# Editing a minibinder against a GntR family regulator

The target was a DNA-binding transcriptional regulator of the GntR family from Microbacterium. The binding site lay across its strands and loops, bordered by helical residues, and mixed nonpolar patches with charged side chains.

Target sequence: MTEAMSASEQVYRHVRERVLDGQLPAGEMITEGQFVEALGVSRTPVREAFLRLEAEGWLRLYPKRGALVVPVQPEEMEQVLEARQLIETHAVTMLSHEPREAEAFGRELIAVTERTREAMEADDVETFIELDAEFHLMIVAAGGNDVLADIYRGLRDRLRRMTTRSVWRDRARMSGIVTAHRELAEVVARGDAATFSTMLLEHMHSTHDRAHGRLSARRPIR

Starting binder, 65 residues: SFRRELRAIRRAARKTQSPMKPTLLRVINIFLDGDEDGADLTEEQKEEILSHLQDLLDSAIAASQ

The predicted pose of the binder on its target:
Amino acid sequence: MTEAMSASEQVYRHVRERVLDGQLPAGEMITEGQFVEALGVSRTPVREAFLRLEAEGWLRLYPKRGALVVPVQPEEMEQVLEARQLIETHAVTMLSHEPREAEAFGRELIAVTERTREAMEADDVETFIELDAEFHLMIVAAGGNDVLADIYRGLRDRLRRMTTRSVWRDRARMSGIVTAHRELAEVVARGDAATFSTMLLEHMHSTHDRAHGRLSARRPIR
Amino acid sequence: SFRRELRAIRRAARKTQSPMKPTLLRVINIFLDGDEDGADLTEEQKEEILSHLQDLLDSAIAASQ
Repeated sequence: MTEAMSASEQVYRHVRERVLDGQLPAGEMITEGQFVEALGVSRTPVREAFLRLEAEGWLRLYPKRGALVVPVQPEEMEQVLEARQLIETHAVTMLSHEPREAEAFGRELIAVTERTREAMEADDVETFIELDAEFHLMIVAAGGNDVLADIYRGLRDRLRRMTTRSVWRDRARMSGIVTAHRELAEVVARGDAATFSTMLLEHMHSTHDRAHGRLSARRPIR
Repeated sequence: SFRRELRAIRRAARKTQSPMKPTLLRVINIFLDGDEDGADLTEEQKEEILSHLQDLLDSAIAASQ
């Protein structure tokens, strides 16, 4: 980052962040020229960045037409939530074998939840989003499996792409998230993986169902 | 044909009341532009974009209720 980050790397990160923030919405078409102009760079580093973004599944390139910001499929959302449930629940299962550690960790989760509540009261949406993500990543990390933590970080990025920023500006939803996190923290402290799994799924469905109405019920199997 | 399928999706998109409608129509029209039924695209690319547009349409319909 601090070393002479290539123009290609700068473009890559810029585009990826705008996709993640919803400034480049899923299903939209963009062009290399937009970023040549916006960033004051030549077309070569933009093309290199676009090729990388396509290889990583963020864009689909159509010569002469532009680049499609890959649409989020309803099935993809449900699959990501299922994967999160499995990985986070596994971490709680591992913690349950160390009751004193689980109890102490639950207090750490409560502290993060209190900071999340404070961000909500301050109308600090960016900090709220960051702390919401931190809560769940802390749980995964506490399970002690770094491979799963790395996989989970990728799932976090996909989920963020699926969720517009307007979801995070709903005060009732924010308040519900804070309440759910406090309850989840208590369950983690007890090492109750079965209850955690059920509560987590309900929490995730509640958080995301208003943004994608079809997620309030399971998608029919084709 | 590719153009015929795009027009069918466009007709359905025009009936939606979703905030996604302008984006959906813009992308469809980008692929309708030109005179040779997507000759610049492979058959795989045509299938990909039609599949993506149909899924976006389905999402727009679900959101508009």

All structures and binding outcomes here are predictions, with no experimental measurement behind them. Each mutant was made from the current lead, the best design up to that point, beginning with the starting binder. Edited positions always belong to the binder.

## Mutant 1: positions 40 and 56

Changing D to S at position 40 and L to A at position 56 made the modelled interaction far weaker. Loop residue D40 had formed a salt bridge with target R65, while L56 in helix 3 only grazed target G27. Serine cannot replace that charge, a plausible cost, but the mutant could not be placed reliably and neither edit was tested alone. Both were dropped.

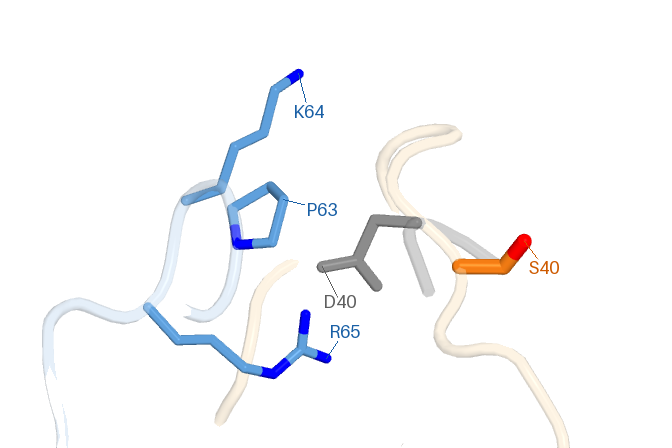
D to S at position 40 near target P63, K64 and R65, with the old side chain gray, the new one orange and target residues blue. In every panel, a dashed line is a polar contact in that particular model; the text counts only contacts that most of the models share.

## Mutant 2: positions 52 and 55

With H to W at position 52 and D to S at position 55, both in helix 3, the design ranked about the same. The larger tryptophan kept histidine's contacts with target L68 and P71 and added R60. S55 hydrogen-bonded to target Q73, which D55 had scarcely reached.

The binder also shifted, gaining some helix 2 contacts and losing others, including the salt bridge from its R26 to target E28. These changes may have cancelled out, and the starting design remained the current lead.

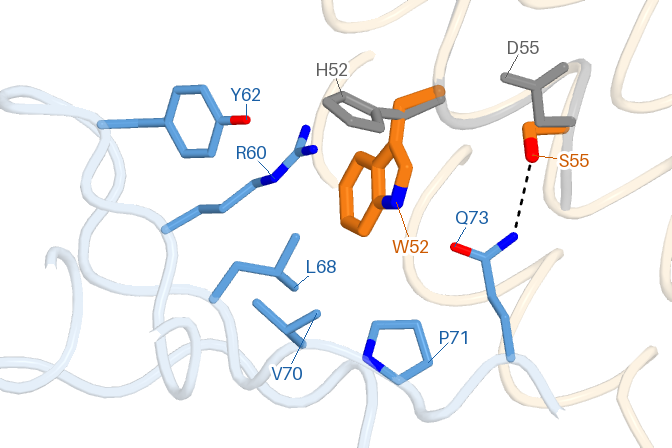
H to W at position 52 and D to S at position 55 near target R60, L68, P71 and Q73, with the old binder overlaid on the new pose.

## Mutant 3: positions 31 and 40

The mutant carrying F to K at position 31 and D to N at position 40 was predicted to bind worse and was set aside. F31 in helix 2 had rested against target M29, Y62 and R65, and D40 had paired with that same arginine. Adding a positive charge while removing a negative one probably suited this spot poorly, although no dependable pose was available to check.

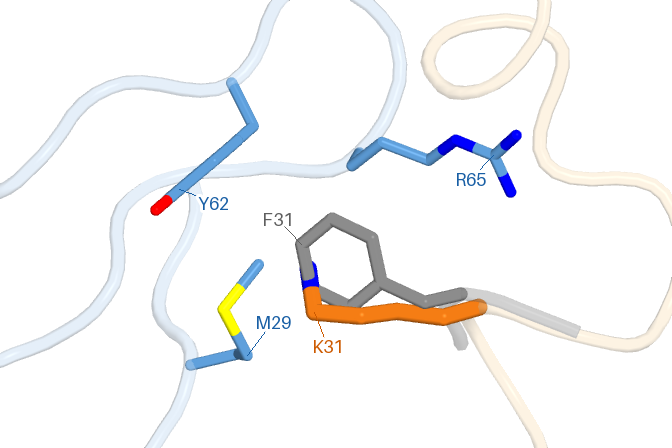
F to K at position 31 near target M29, Y62 and R65, with the mutant overlaid on the earlier pose.

## Mutant 4: positions 33 and 49

Together, D to N at position 33 and I to R at position 49 were strongly disfavored by the calculation, and neither was kept. Loop residue D33 had made a backbone hydrogen bond with target R65, and I49 in helix 3 had leaned on target Y62. Asparagine can in principle keep a backbone bond, so the long, charged arginine at a nonpolar contact seemed the likelier problem. The paired edits and uncertain placement left this unresolved.

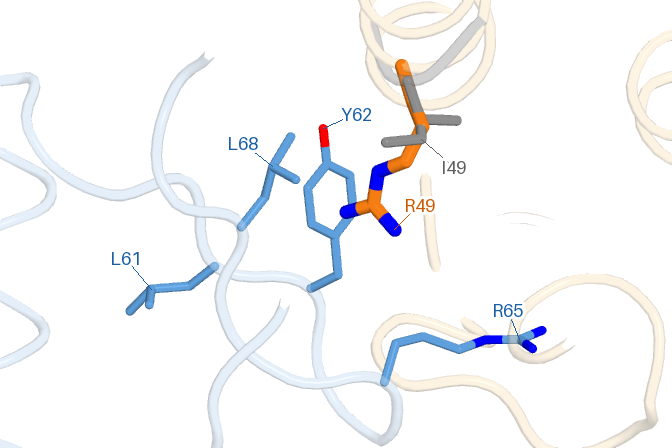
I to R at position 49 near target Y62, R65 and L68, with the mutant superposed on the earlier pose.

## Mutant 5: positions 31 and 62

Editing F to Q at position 31 and A to E at position 62 gave a design that ranked far lower and was discarded. No trustworthy pose emerged. A62 in helix 3 had no stable target contact, so suspicion fell on the loss of the aromatic ring against target M29, Y62 and R65. Both polar replacements of F31 had fared badly, though each came with a second edit.

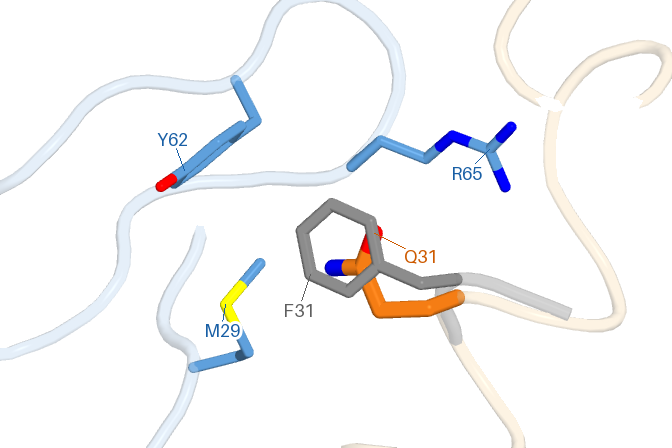
F to Q at position 31 beside target M29, Y62 and R65, with the mutant placed on the earlier pose.

## Mutant 6: position 45

A single edit, Q to L at position 45, left the design predicted to bind far worse. Q45 in helix 3 had lain against target Y62, whereas the leucine mutant had no well-defined placement. Glutamine's shape or polar tip may matter here, but the contacts did not explain so large a loss. Q45 stayed.

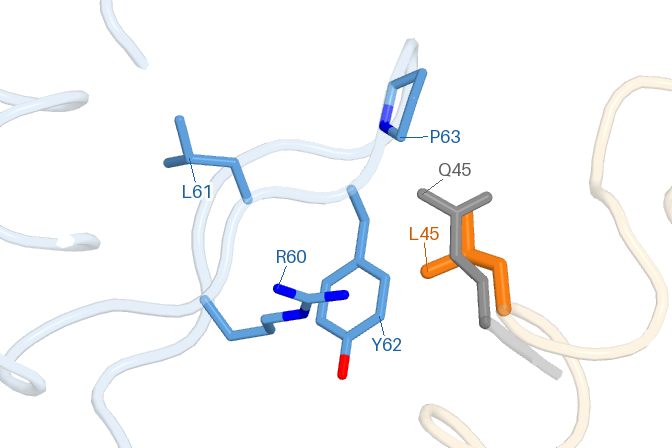
Q to L at position 45 near target R60, Y62 and P63.

## Mutant 7: position 27

After V to A at position 27, the modelled interaction became far stronger. V27 in helix 2 had pressed against target E28 and M29, while alanine only brushed target G27 and M29. The gains appeared elsewhere: binder T23 met target G27, binder F31 formed a backbone hydrogen bond with target R65, and binder L56 reached target A26.

The smaller side chain probably let its neighbors settle closer, and alanine also suits a helix better than branched valine does. This mutant became the current lead.

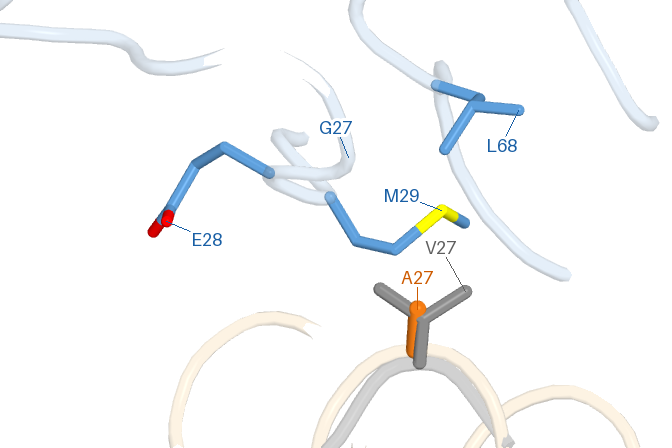
V to A at position 27 facing target G27, E28 and M29.

## Mutant 8: positions 55 and 59

The calculation favored D to I at position 55 combined with S to E at position 59, both in helix 3. In the current lead, D55 had touched and hydrogen-bonded to target Q73. Isoleucine instead sat against the nonpolar rings of target P71 and P74. S59 had lacked a steady partner, but the longer glutamate lay along target R165 and formed a salt bridge with it.

Either match could have contributed. Both edits joined A27 in the current lead.

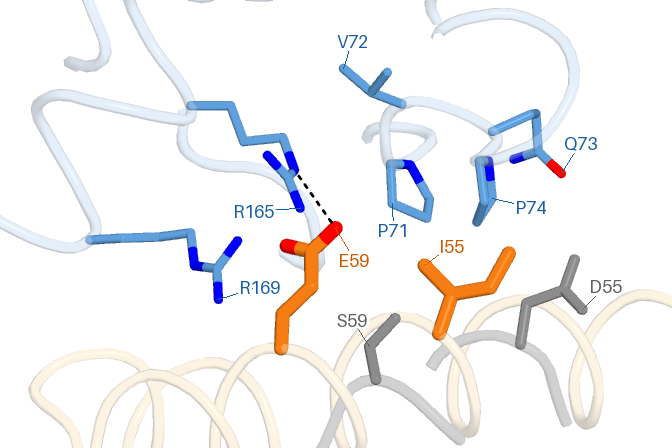
D to I at position 55 and S to E at position 59 near target P71, Q73, P74 and R165.

## Mutant 9: position 23

Predicted binding was essentially unchanged by T to I at position 23. Threonine in helix 2 had contacted target G27 and E28, and isoleucine contacted target P25 and G27. This looked like an even exchange of partners, and T23 was retained.

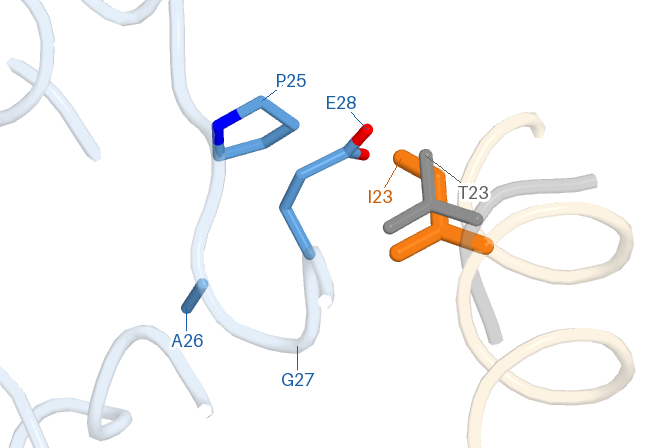
T to I at position 23 beside target P25, G27 and E28.

## Mutant 10: position 59

Changing E to Q at position 59 made the design rank lower. Glutamine, similar in size but neutral, lost both the salt bridge and the packing with target R165 and only skimmed target V72. The backbone hydrogen bond between binder F31 and target R65 also disappeared. The comparison suggested that the negative charge was useful, and E59 stayed.

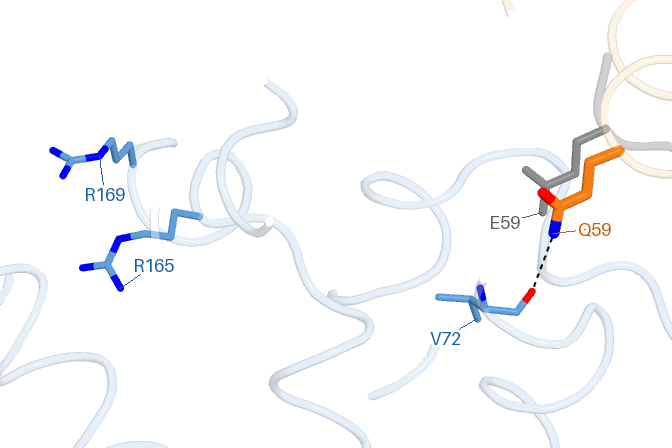
E to Q at position 59 near target V72, R165 and R169.

## Mutant 11: position 48

The mutant with E to Y at position 48 was predicted to bind worse and was not kept. E48 in helix 3 had lain against target R60, formed a salt bridge with it and hydrogen-bonded to target Y62. Tyrosine preserved only the packing, and binder L41 also lost contact with target Y62. An aromatic ring was apparently a poor substitute for a carboxylate serving two polar partners.

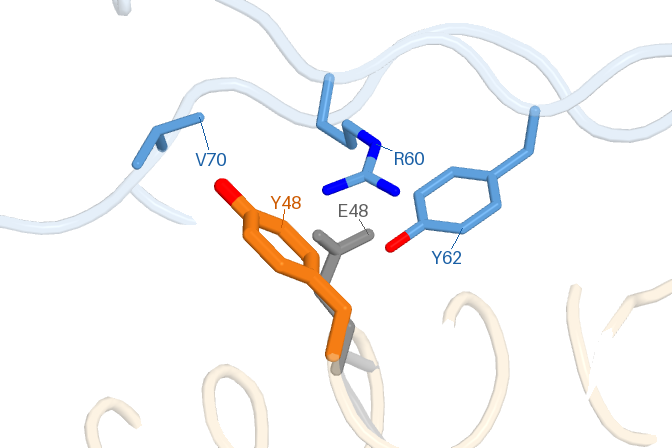
E to Y at position 48 near target R60, Y62 and V70.

## Mutant 12: positions 56 and 59

Combining L to F at position 56 with E to D at position 59 weakened the modelled interaction. Phenylalanine kept leucine's contacts with target A26, G27 and P71 and added L68. Aspartate kept the salt bridge to target R165 but no longer packed against it, instead touching target R169 and making a backbone hydrogen bond there. Binder F31 lost its backbone bond to target R65.

The contacts did not clearly explain the decline, which could reflect the bulkier ring or the shorter acid. The current lead stood.

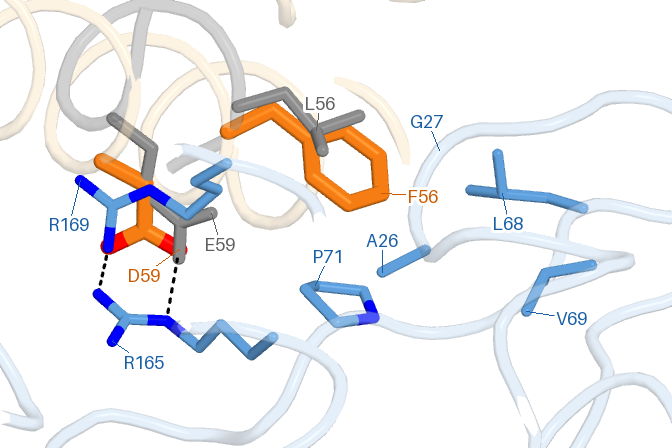
L to F at position 56 and E to D at position 59 near target A26, L68, P71, R165 and R169.

## Mutant 13: positions 26 and 30

With R to K at position 26 and I to N at position 30, both in helix 2, the design ranked far lower. R26 had formed a salt bridge with target E28. I30 had nestled against target M29 and R65, with a backbone hydrogen bond to the latter.

Neither replacement held a steady contact. The binder shifted, separating its I55 from target P74 and breaking the salt bridge from its E59 to target R165. Disturbing helix 2 thus seemed to unseat helix 3 as well, and both edits were dropped.

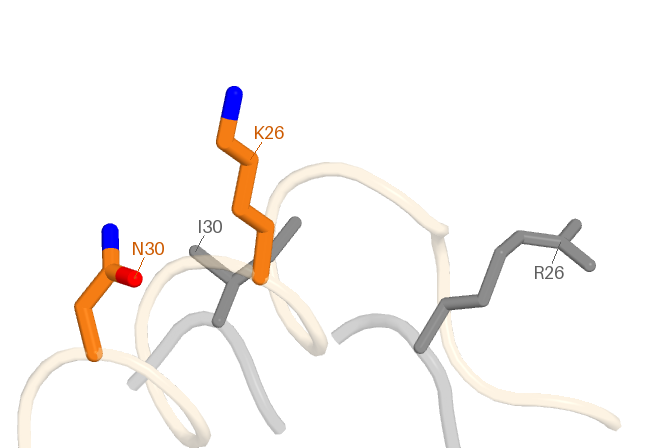
R to K at position 26 and I to N at position 30, with the old binder overlaid on the new pose and no target residue close enough to draw.

## Mutant 14: position 38

The calculation neither favored nor disfavored G to N at position 38. Both residues made only glancing contact with target R65 from the binder's loop. Binder F31 lost its backbone hydrogen bond to that arginine without evident cost, suggesting that this loss alone did not explain mutants 10 and 12. The current lead kept G38.

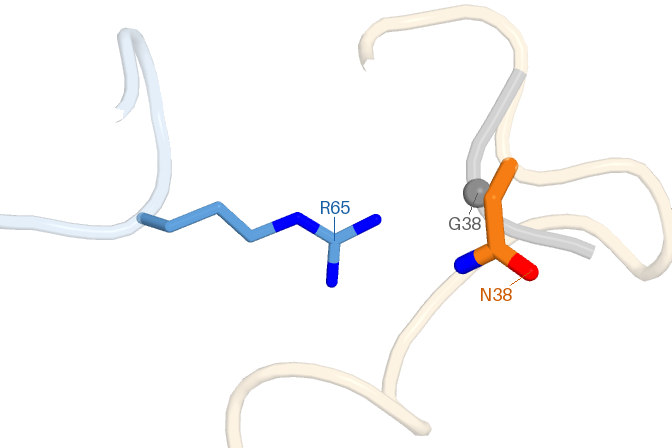
G to N at position 38 near target R65.

## Mutant 15: position 26

On its own, R to K at position 26 ranked about level with the current lead. Lysine preserved the salt bridge to target E28, so either positive side chain appeared adequate. This pointed to the polar asparagine at position 30 as the main problem in mutant 13, although a joint effect remained possible. R26 was retained.

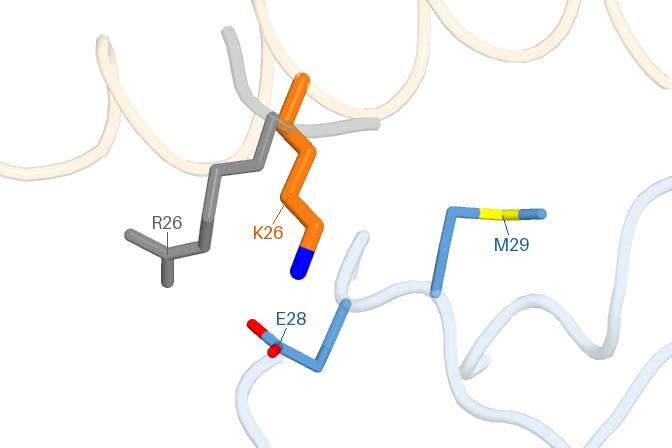
R to K at position 26 beside target E28 and M29.

## The final design

The best design was mutant 8, which carried V to A at position 27, D to I at position 55 and S to E at position 59. It was predicted to bind far better than the start, and its interface was modelled with confidence.

Final sequence: SFRRELRAIRRAARKTQSPMKPTLLRAINIFLDGDEDGADLTEEQKEEILSHLQILLDEAIAASQ

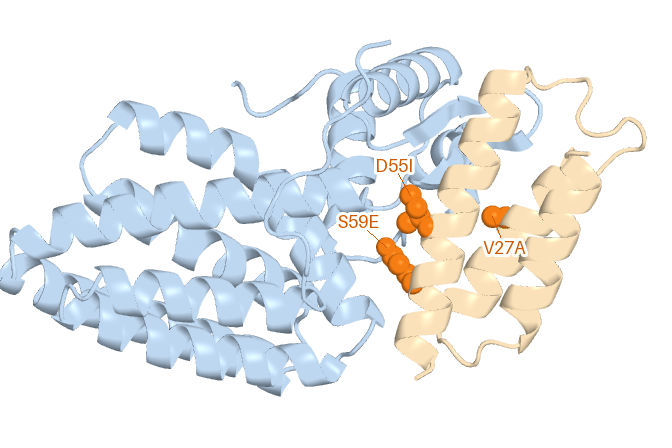
The whole final complex, with the target pale blue, the binder pale orange and side chains that differ from the start as orange spheres.

## What this target wants from a binder

On binder helix 2, the predictions favored a small residue at position 27 beside nonpolar I30 and aromatic F31, which together covered target M29, Y62 and R65. Position 26 accepted arginine or lysine opposite target E28, and position 23 accepted threonine or isoleucine. On helix 3, the favored design set Q45 and I49 against target Y62, and H52, I55 and L56 around target P71.

It also matched target arginines with binder acids: D40 with R65, E48 with R60 and E59 with R165. Single edits supported the two glutamates, while the evidence for D40 came only from paired edits.

The predictions argued against neutralizing those acids, and against valine at position 27 or leucine at position 45. With less certainty, they disfavored polar or charged residues at positions 30, 31 and 49. Larger rings at positions 52 and 56, each tried with another edit, added contacts without improving predicted binding.